# Designing a nanobody against the PRD domain protein EF_0829/AHA_3910

Our target was the PRD domain protein EF_0829/AHA_3910 from Morganellaceae.

Target sequence: MVKNNLEPMEVTKELLLTISDRLKEIGSYTTNIQQQMMESHVKAMVLRAKTGELLPAVDKSLFTDISLESMQLAEQIINMLPGLAIEEAWLLSVHFEIARANS

Starting nanobody, numbered sequentially rather than by an antibody scheme: QVKLQQSGGGLVQPGGSLRLSCAASESIDGAIAMGWYRQAPGNQRELVATIGFFGLIRYADSVKGRFTISRDNAKNTVYLQMNNLEPGDTAVYYCNLAYPWDTGELHDYWGQGTQVTVSS

Predicted starting complex, target first:
Amino acid sequence: MVKNNLEPMEVTKELLLTISDRLKEIGSYTTNIQQQMMESHVKAMVLRAKTGELLPAVDKSLFTDISLESMQLAEQIINMLPGLAIEEAWLLSVHFEIARANS
Amino acid sequence: QVKLQQSGGGLVQPGGSLRLSCAASESIDGAIAMGWYRQAPGNQRELVATIGFFGLIRYADSVKGRFTISRDNAKNTVYLQMNNLEPGDTAVYYCNLAYPWDTGELHDYWGQGTQVTVSS
Repeated sequence: MVKNNLEPMEVTKELLLTISDRLKEIGSYTTNIQQQMMESHVKAMVLRAKTGELLPAVDKSLFTDISLESMQLAEQIINMLPGLAIEEAWLLSVHFEIARANS
Repeated sequence: QVKLQQSGGGLVQPGGSLRLSCAASESIDGAIAMGWYRQAPGNQRELVATIGFFGLIRYADSVKGRFTISRDNAKNTVYLQMNNLEPGDTAVYYCNLAYPWDTGELHDYWGQGTQVTVSS
């Protein structure tokens, strides 16, 4: 768990470093544009964890194309923050699957 | 702001065919999912067919083998070819594209609806 009292920017940096390490371990990478989109998403996710704002409902079936590897990574990342719903992992996993497809 | 313009539809006899089109104002390459839904009077909107981000196609059991979803990325258009139409296919058909915002939220965009009527 990331410490509760860190500023959102610090939490975001810690998550992004973790993501970078995990993508490297699996031979994946993001392009500059993909990285910018992912960073924007992670920043917003961190703020939702702090404020308690929930995502709108999303249909799980939209994510059946996502590999187990990408989904498991997304679950690991959201579990580093308190209070995030599983839907956060589904949406985050798209970034990881896109990175995986670059390899 | 994605706008979806539907075309096609109409009145057809049982056994007939129709092709529905849905043109997006933005590239469909960025959509997480695209698909067709339908709603008959008094019923909930139901899934007909979808294409996922990575190309996986799914159909409702009731339309398998009769309907084909496809896309033309160069024209930013999604299609539904409907063959061997039955009276039970009578409904308003809606196209849907789901795009991610920079916050990670998915936003659904819906076409205006196209009436399909199958009657003898």

Every structure and binding effect here was predicted by computer, and none was measured at the bench.

## Round 1: T103N

The T103N variant was predicted to engage the target far less strongly than the starting design, our first parent. In the binder's CDR3, Thr103 had rested against target Ala44 and made a backbone hydrogen bond with target Arg48. With asparagine, the binder could not be placed reliably. Perhaps threonine's methyl group suited the small, nonpolar alanine better than an amide did. We kept Thr103.

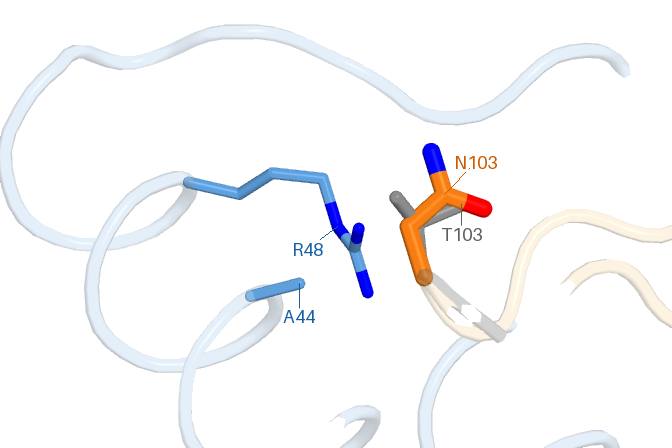
T103N beside target Ala44 and Arg48, with the old side chain gray, the new one orange and target residues blue. Each close-up shows one of several predicted models, with close polar atoms joined by dashes; only those that persist from model to model count as bonds in the text.

## Round 2: G52A/R58N

With G52A/R58N swapped into CDR2, the nanobody ended up a much weaker binder in the prediction. Its Gly52 had only grazed target Asp65, and its Arg58 target Ser61 and Thr64. No dependable complex emerged. Alanine may have crowded the loop, or arginine's charge may have mattered near Asp65, but we could not separate the two. The parent stayed.

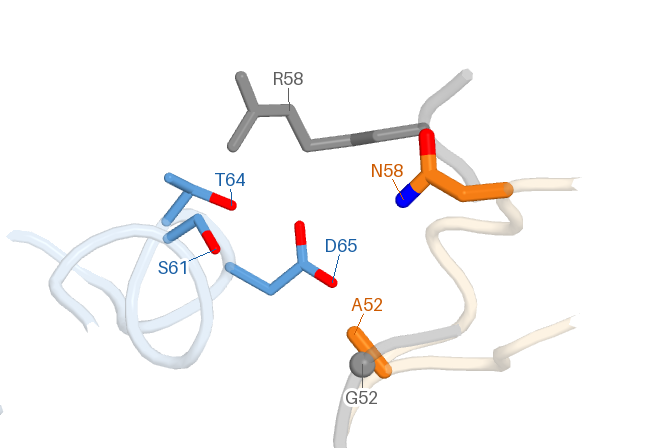
G52A/R58N with target Ser61, Thr64 and Asp65.

## Round 3: F54V/L56T

With F54V/L56T, the modelled association seemed to hold. In CDR2, Val54 kept phenylalanine's packing against target Asp65 and Glu97 but lost Ile66 and Ile98. Binder Thr56 gave up target Thr64 while still hydrogen-bonding to Asp65. Their neighbours may have compensated: binder Phe53 reached Glu97, and binder Arg58 formed a salt bridge with Asp65. With no net gain, we kept the parent.

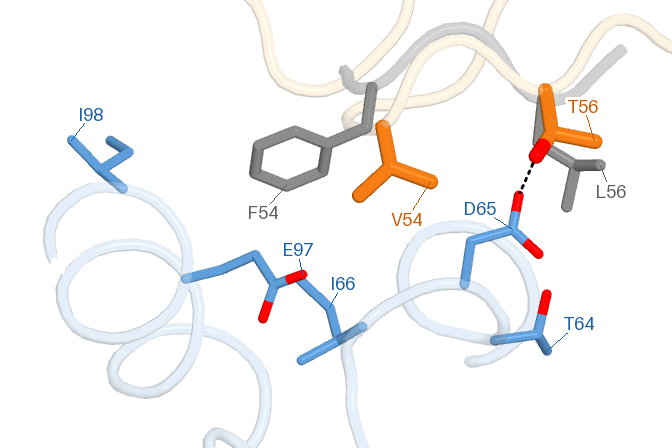
F54V/L56T with target Thr64, Asp65, Ile66, Glu97 and Ile98.

## Round 4: F53W/F54A

Next came F53W/F54A, and the computed outcome for binding was a decline. Both CDR2 phenylalanines had leaned on target Ile98, with Phe54 also covering Asp65, Ile66 and Glu97. Enlarging one ring and removing the other may have spoiled that fit, although the variant's position was too uncertain to tell. Neither swap was kept.

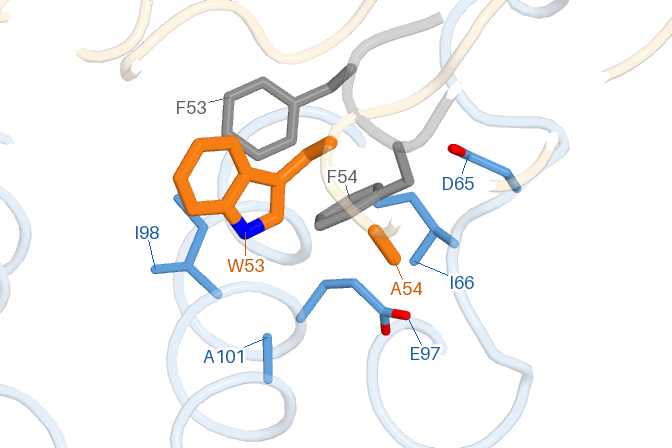
F53W/F54A with target Asp65, Ile66, Glu97, Ile98 and Ala101.

## Round 5: G104A

The G104A variant was predicted to engage the target far less strongly than the parent did. Gly104, in CDR3, had only brushed target His41 and Leu91, yet one added methyl group left no trustworthy binding arrangement. Glycine fits tight spaces and allows unusual backbone angles, and the loop may have needed either property. Glycine stayed.

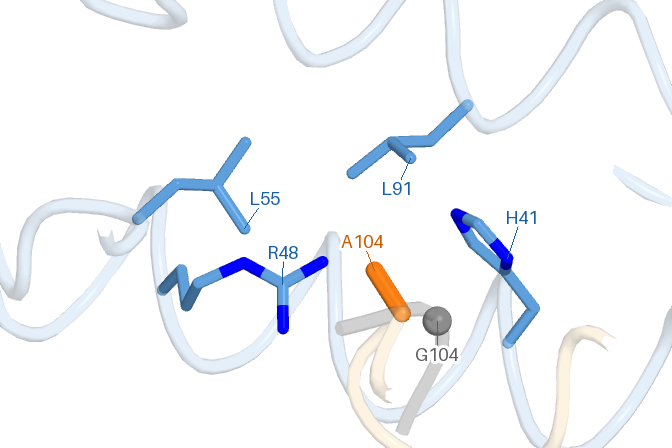
G104A with target His41, Arg48, Leu55 and Leu91.

## Round 6: P100L

Once P100L was swapped in, the nanobody ended up a stronger predicted binder. Pro100, in CDR3, had made no lasting contact, whereas leucine settled against target Leu91 and Val94. Covering that hydrophobic helix surface plausibly explained the gain. Elsewhere, binder Asp102 picked up target Met37, and binder Thr103 let go of Ala44. This design became the parent.

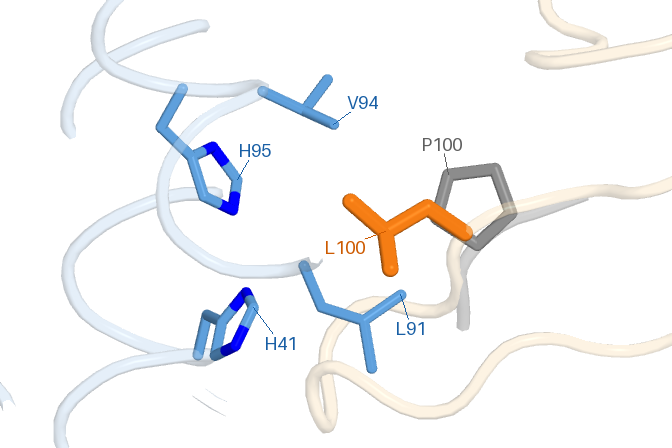
P100L with target His41, Leu91, Val94 and His95.

## Round 7: F54Y

With F54Y, the computed association seemed to deteriorate. Binder Tyr54 hydrogen-bonded to target Glu97 and touched Ala101, but abandoned Asp65, Ile66 and Ile98. Binder Leu56 also lost target Thr64 and its backbone hydrogen bond with Asp65, and binder Ala33 lost target Leu62. The new hydrogen bond apparently did not pay for the disturbance around it, so we kept Phe54.

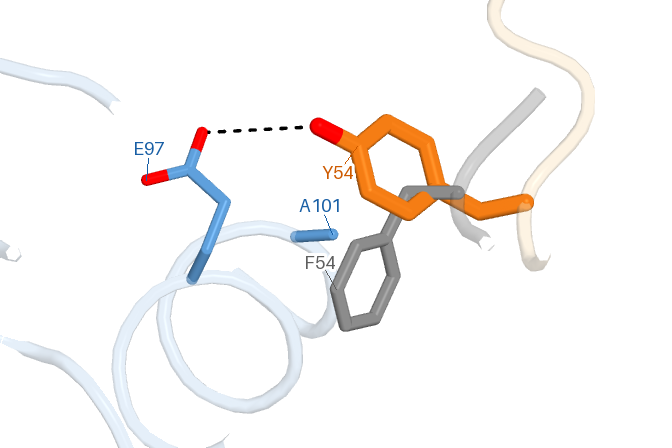
F54Y with target Glu97 and Ala101, the old binder overlaid on the new pose.

## Round 8: G30I/D102R

The binder then received G30I/D102R, and the predicted outcome was improved binding. In CDR1, Gly30 had lacked a steady partner, while isoleucine reached the hydrophobic target residues Met37 and Ile98. In CDR3, Arg102 lost aspartate's contact with Met37 but preserved the backbone hydrogen bonds with target Ser40 and His41, despite the reversed charge.

Among other shifts, binder Asp29 met Met37 and binder Thr103 regained Ala44, while binder Phe54 lost its backbone bond with Asp65. The added hydrophobic cover was a tempting explanation, but neither swap was tested alone. Both went into the new parent.

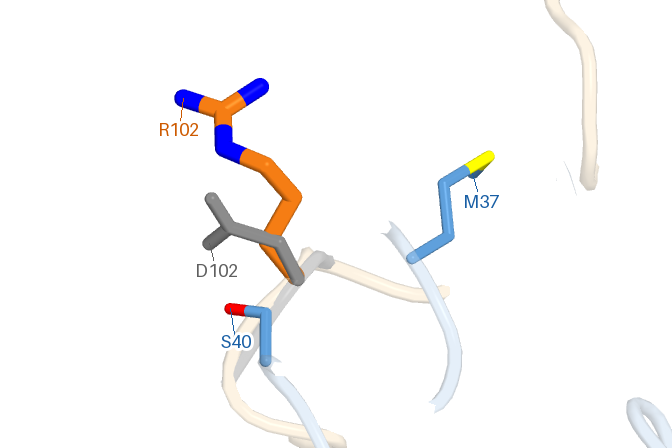
D102R with target Met37 and Ser40.

## Round 9: F54N/G55K

In the prediction, the F54N/G55K variant engaged the target much less strongly than the parent did. Binder Asn54 traded packing against target Asp65, Ile66, Glu97 and Ile98 for a hydrogen bond to the Asp65 backbone. Binder Lys55 found no stable partner, although the glycine it replaced had lain near that aspartate. Lost nonpolar surface, a strained CDR2 or both could have been responsible. We dropped the pair.

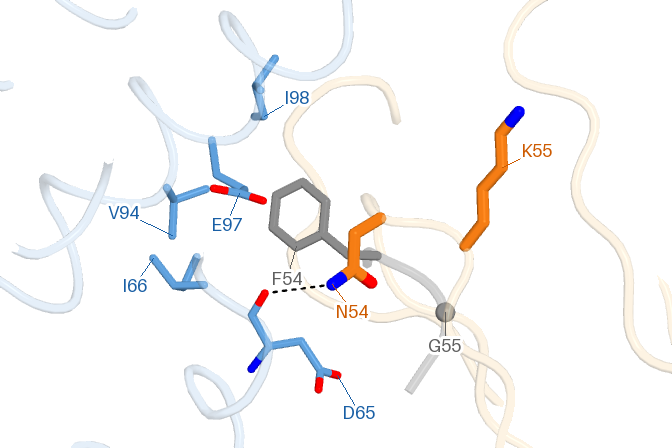
F54N/G55K with target Asp65, Ile66, Val94, Glu97 and Ile98.

## Round 10: E105L

Swapping in E105L left us with a weaker predicted binder. Glu105, in CDR3, had sat near the like charge of target Glu53 while resting on target Leu55. Leucine removed that repulsion but only skimmed target Arg48, Leu55 and Pro56, and binder Asp29 lost Met37. The greasier side chain apparently found no snug fit, so Glu105 stayed.

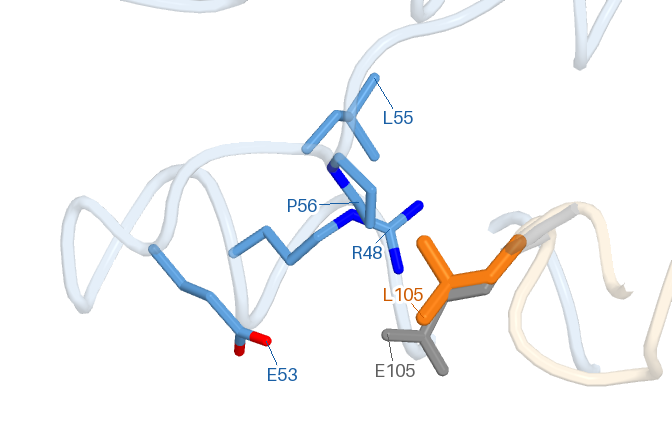
E105L with target Arg48, Glu53, Leu55 and Pro56.

## Round 11: I32V/F53L

With I32V/F53L, the modelled association seemed to improve. In CDR1, Val32 kept target Val94 but gave up Leu62 and Phe63. In CDR2, Leu53 lay against target Ile98, as phenylalanine had.

The new contacts appeared elsewhere. Target Met37 exchanged binder Asp29 and Ile30 for Ile28 and Arg102, and binder Leu100 reached target His41, though binder Thr103 lost Ala44. Perhaps the smaller side chains together let the loops seat better. We carried both forward.

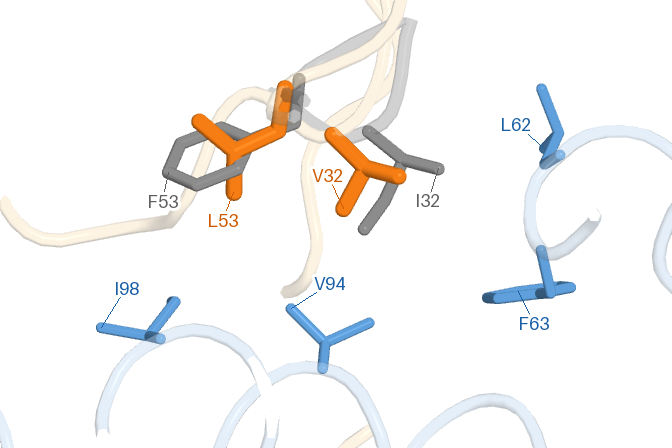
I32V/F53L with target Leu62, Phe63, Val94 and Ile98.

## Round 12: D29S

The next swap was D29S, and the result was a decline in predicted binding. In CDR1, Asp29 had lightly touched target Met37, and serine just as lightly touched target Ile98. However, binder Ile28 lost Met37 and binder Leu100 lost His41, suggesting that aspartate helped indirectly, by positioning the loop. We kept the parent.

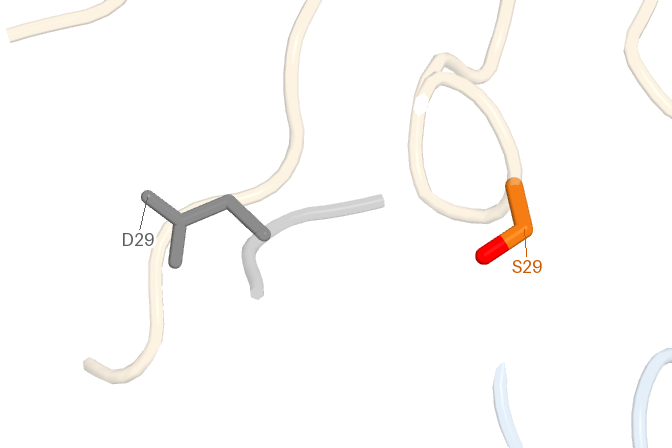
D29S with the old binder overlaid on the new pose and no target residue near enough to draw.

## Round 13: F54W/G104L

The F54W/G104L variant was computed to engage the target far less strongly than the parent did. Binder Phe54 had fitted against target Asp65, Glu97 and Ile98, while binder Gly104 lay just within reach of His41, Arg48, Leu55 and Leu91. With both enlarged, no reliable complex emerged. This echoed G104A, although tryptophan may have contributed too. Both swaps were discarded.

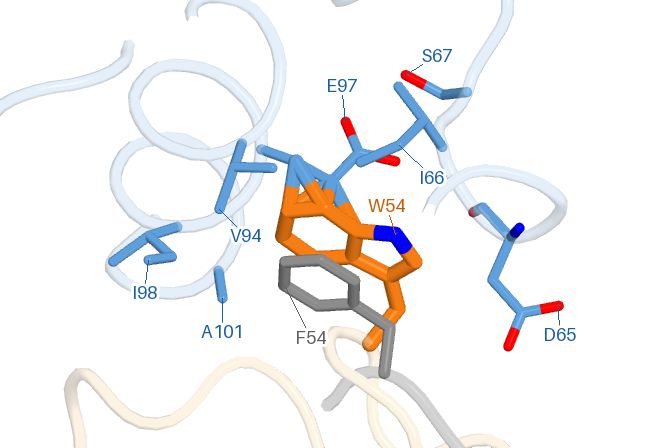
F54W with target Asp65, Ile66, Ser67, Val94, Glu97, Ile98 and Ala101.

## Round 14: D29S/E105L

With D29S/E105L swapped in, the nanobody ended up a weaker binder in the model. Its Ser29 made only glancing contact with target Ile98, as did its Leu105 with Arg48, Leu55 and Pro56. Binder Ile28 and Arg102 both lost target Met37, and binder Leu106 lost target Val58. Two individually unfavourable swaps had not rescued each other, and the parent stood.

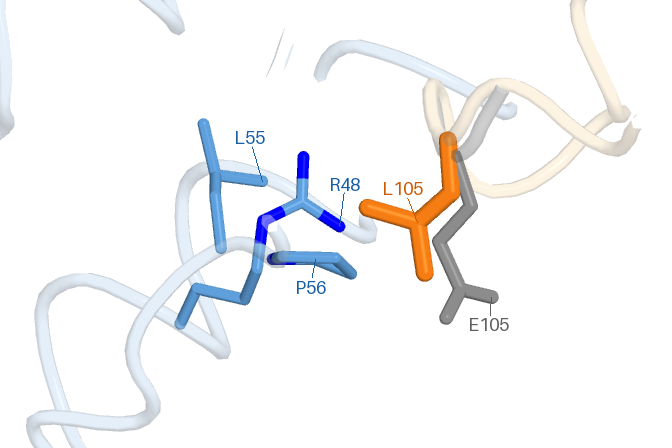
E105L with target Arg48, Leu55 and Pro56.

## Round 15: D29S/D108E

With D29S/D108E, the predicted association seemed to deteriorate sharply. Binder Ser29 had no steady contact, and its neighbours Ile28 and Ile30 lost target Met37 and Ile98, respectively. In CDR3, Glu108 grazed target Leu62, where Asp108 had held no partner. The drop exceeded that of D29S alone, implicating D108E in this pairing, though the contacts did not clearly explain why. We kept both aspartates.

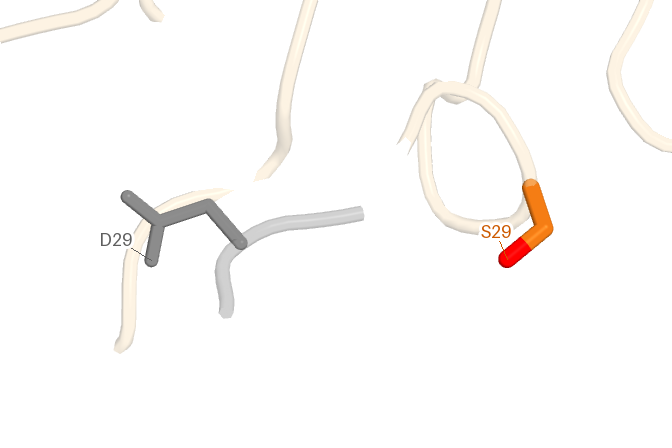
D29S with the old binder superimposed on the new pose and no target residue within drawing range.

## Round 16: A33Q/L56I

The binder received A33Q/L56I, and computed binding declined. In CDR1, Gln33 pressed more fully against target Leu62 than alanine had. In CDR2, however, Ile56 still touched target Asp65 but lost leucine's backbone hydrogen bond there and its contact with Thr64. Binder Ile30 also moved from target Ile98 to Met37, which binder Ile28 lost, and binder Leu100 left His41. Glutamine's bulk or isoleucine's branching near the backbone may have unsettled the fit. Neither was kept.

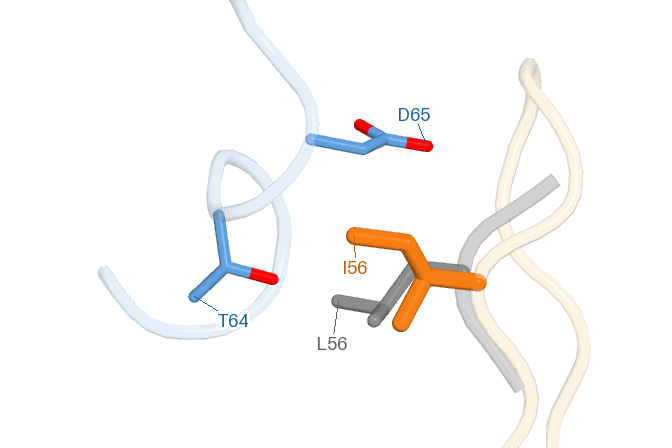
L56I with target Thr64 and Asp65.

## What this target wants from a binder

The best design came from round 11. It carried G30I/I32V/F53L/P100L/D102R and was predicted to bind far better than the starting nanobody, with a confidently modelled interface.

Final sequence: QVKLQQSGGGLVQPGGSLRLSCAASESIDIAVAMGWYRQAPGNQRELVATIGLFGLIRYADSVKGRFTISRDNAKNTVYLQMNNLEPGDTAVYYCNLAYLWRTGELHDYWGQGTQVTVSS

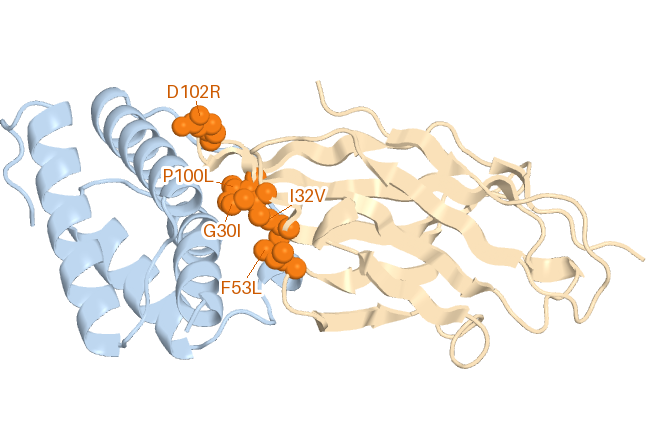
The whole final complex, with the target pale blue, the binder pale orange and side chains that differ from the start as orange spheres.

So what did the predictions favor? Above all, they favored aliphatic side chains against the target's hydrophobic helix surfaces. Binder Ile28 covered target Met37, while binder Ile30, Val32 and Leu53 shared the patch at Val94 and Ile98. Binder Leu100, the only gain isolated to a single swap, met target His41, Leu91, Val94 and His95, and binder Leu106 met Val58 and Leu91.

Around that core, they favored keeping the backbone hydrogen bonds from binder Leu56 to target Asp65, Arg102 to Ser40 and His41, and Thr103 to Arg48. Binder Arg58 added a hydrogen bond to target Ser61. At binder position 54, they leaned toward a nonpolar side chain: phenylalanine, or valine when paired with L56T.

In the binder, the predictions argued against tyrosine at 54, asparagine at 103, leucine at 105 and either enlargement tried at Gly104. They also favored keeping Asp29, which, like Gly104, made little contact with the target and still proved costly to replace.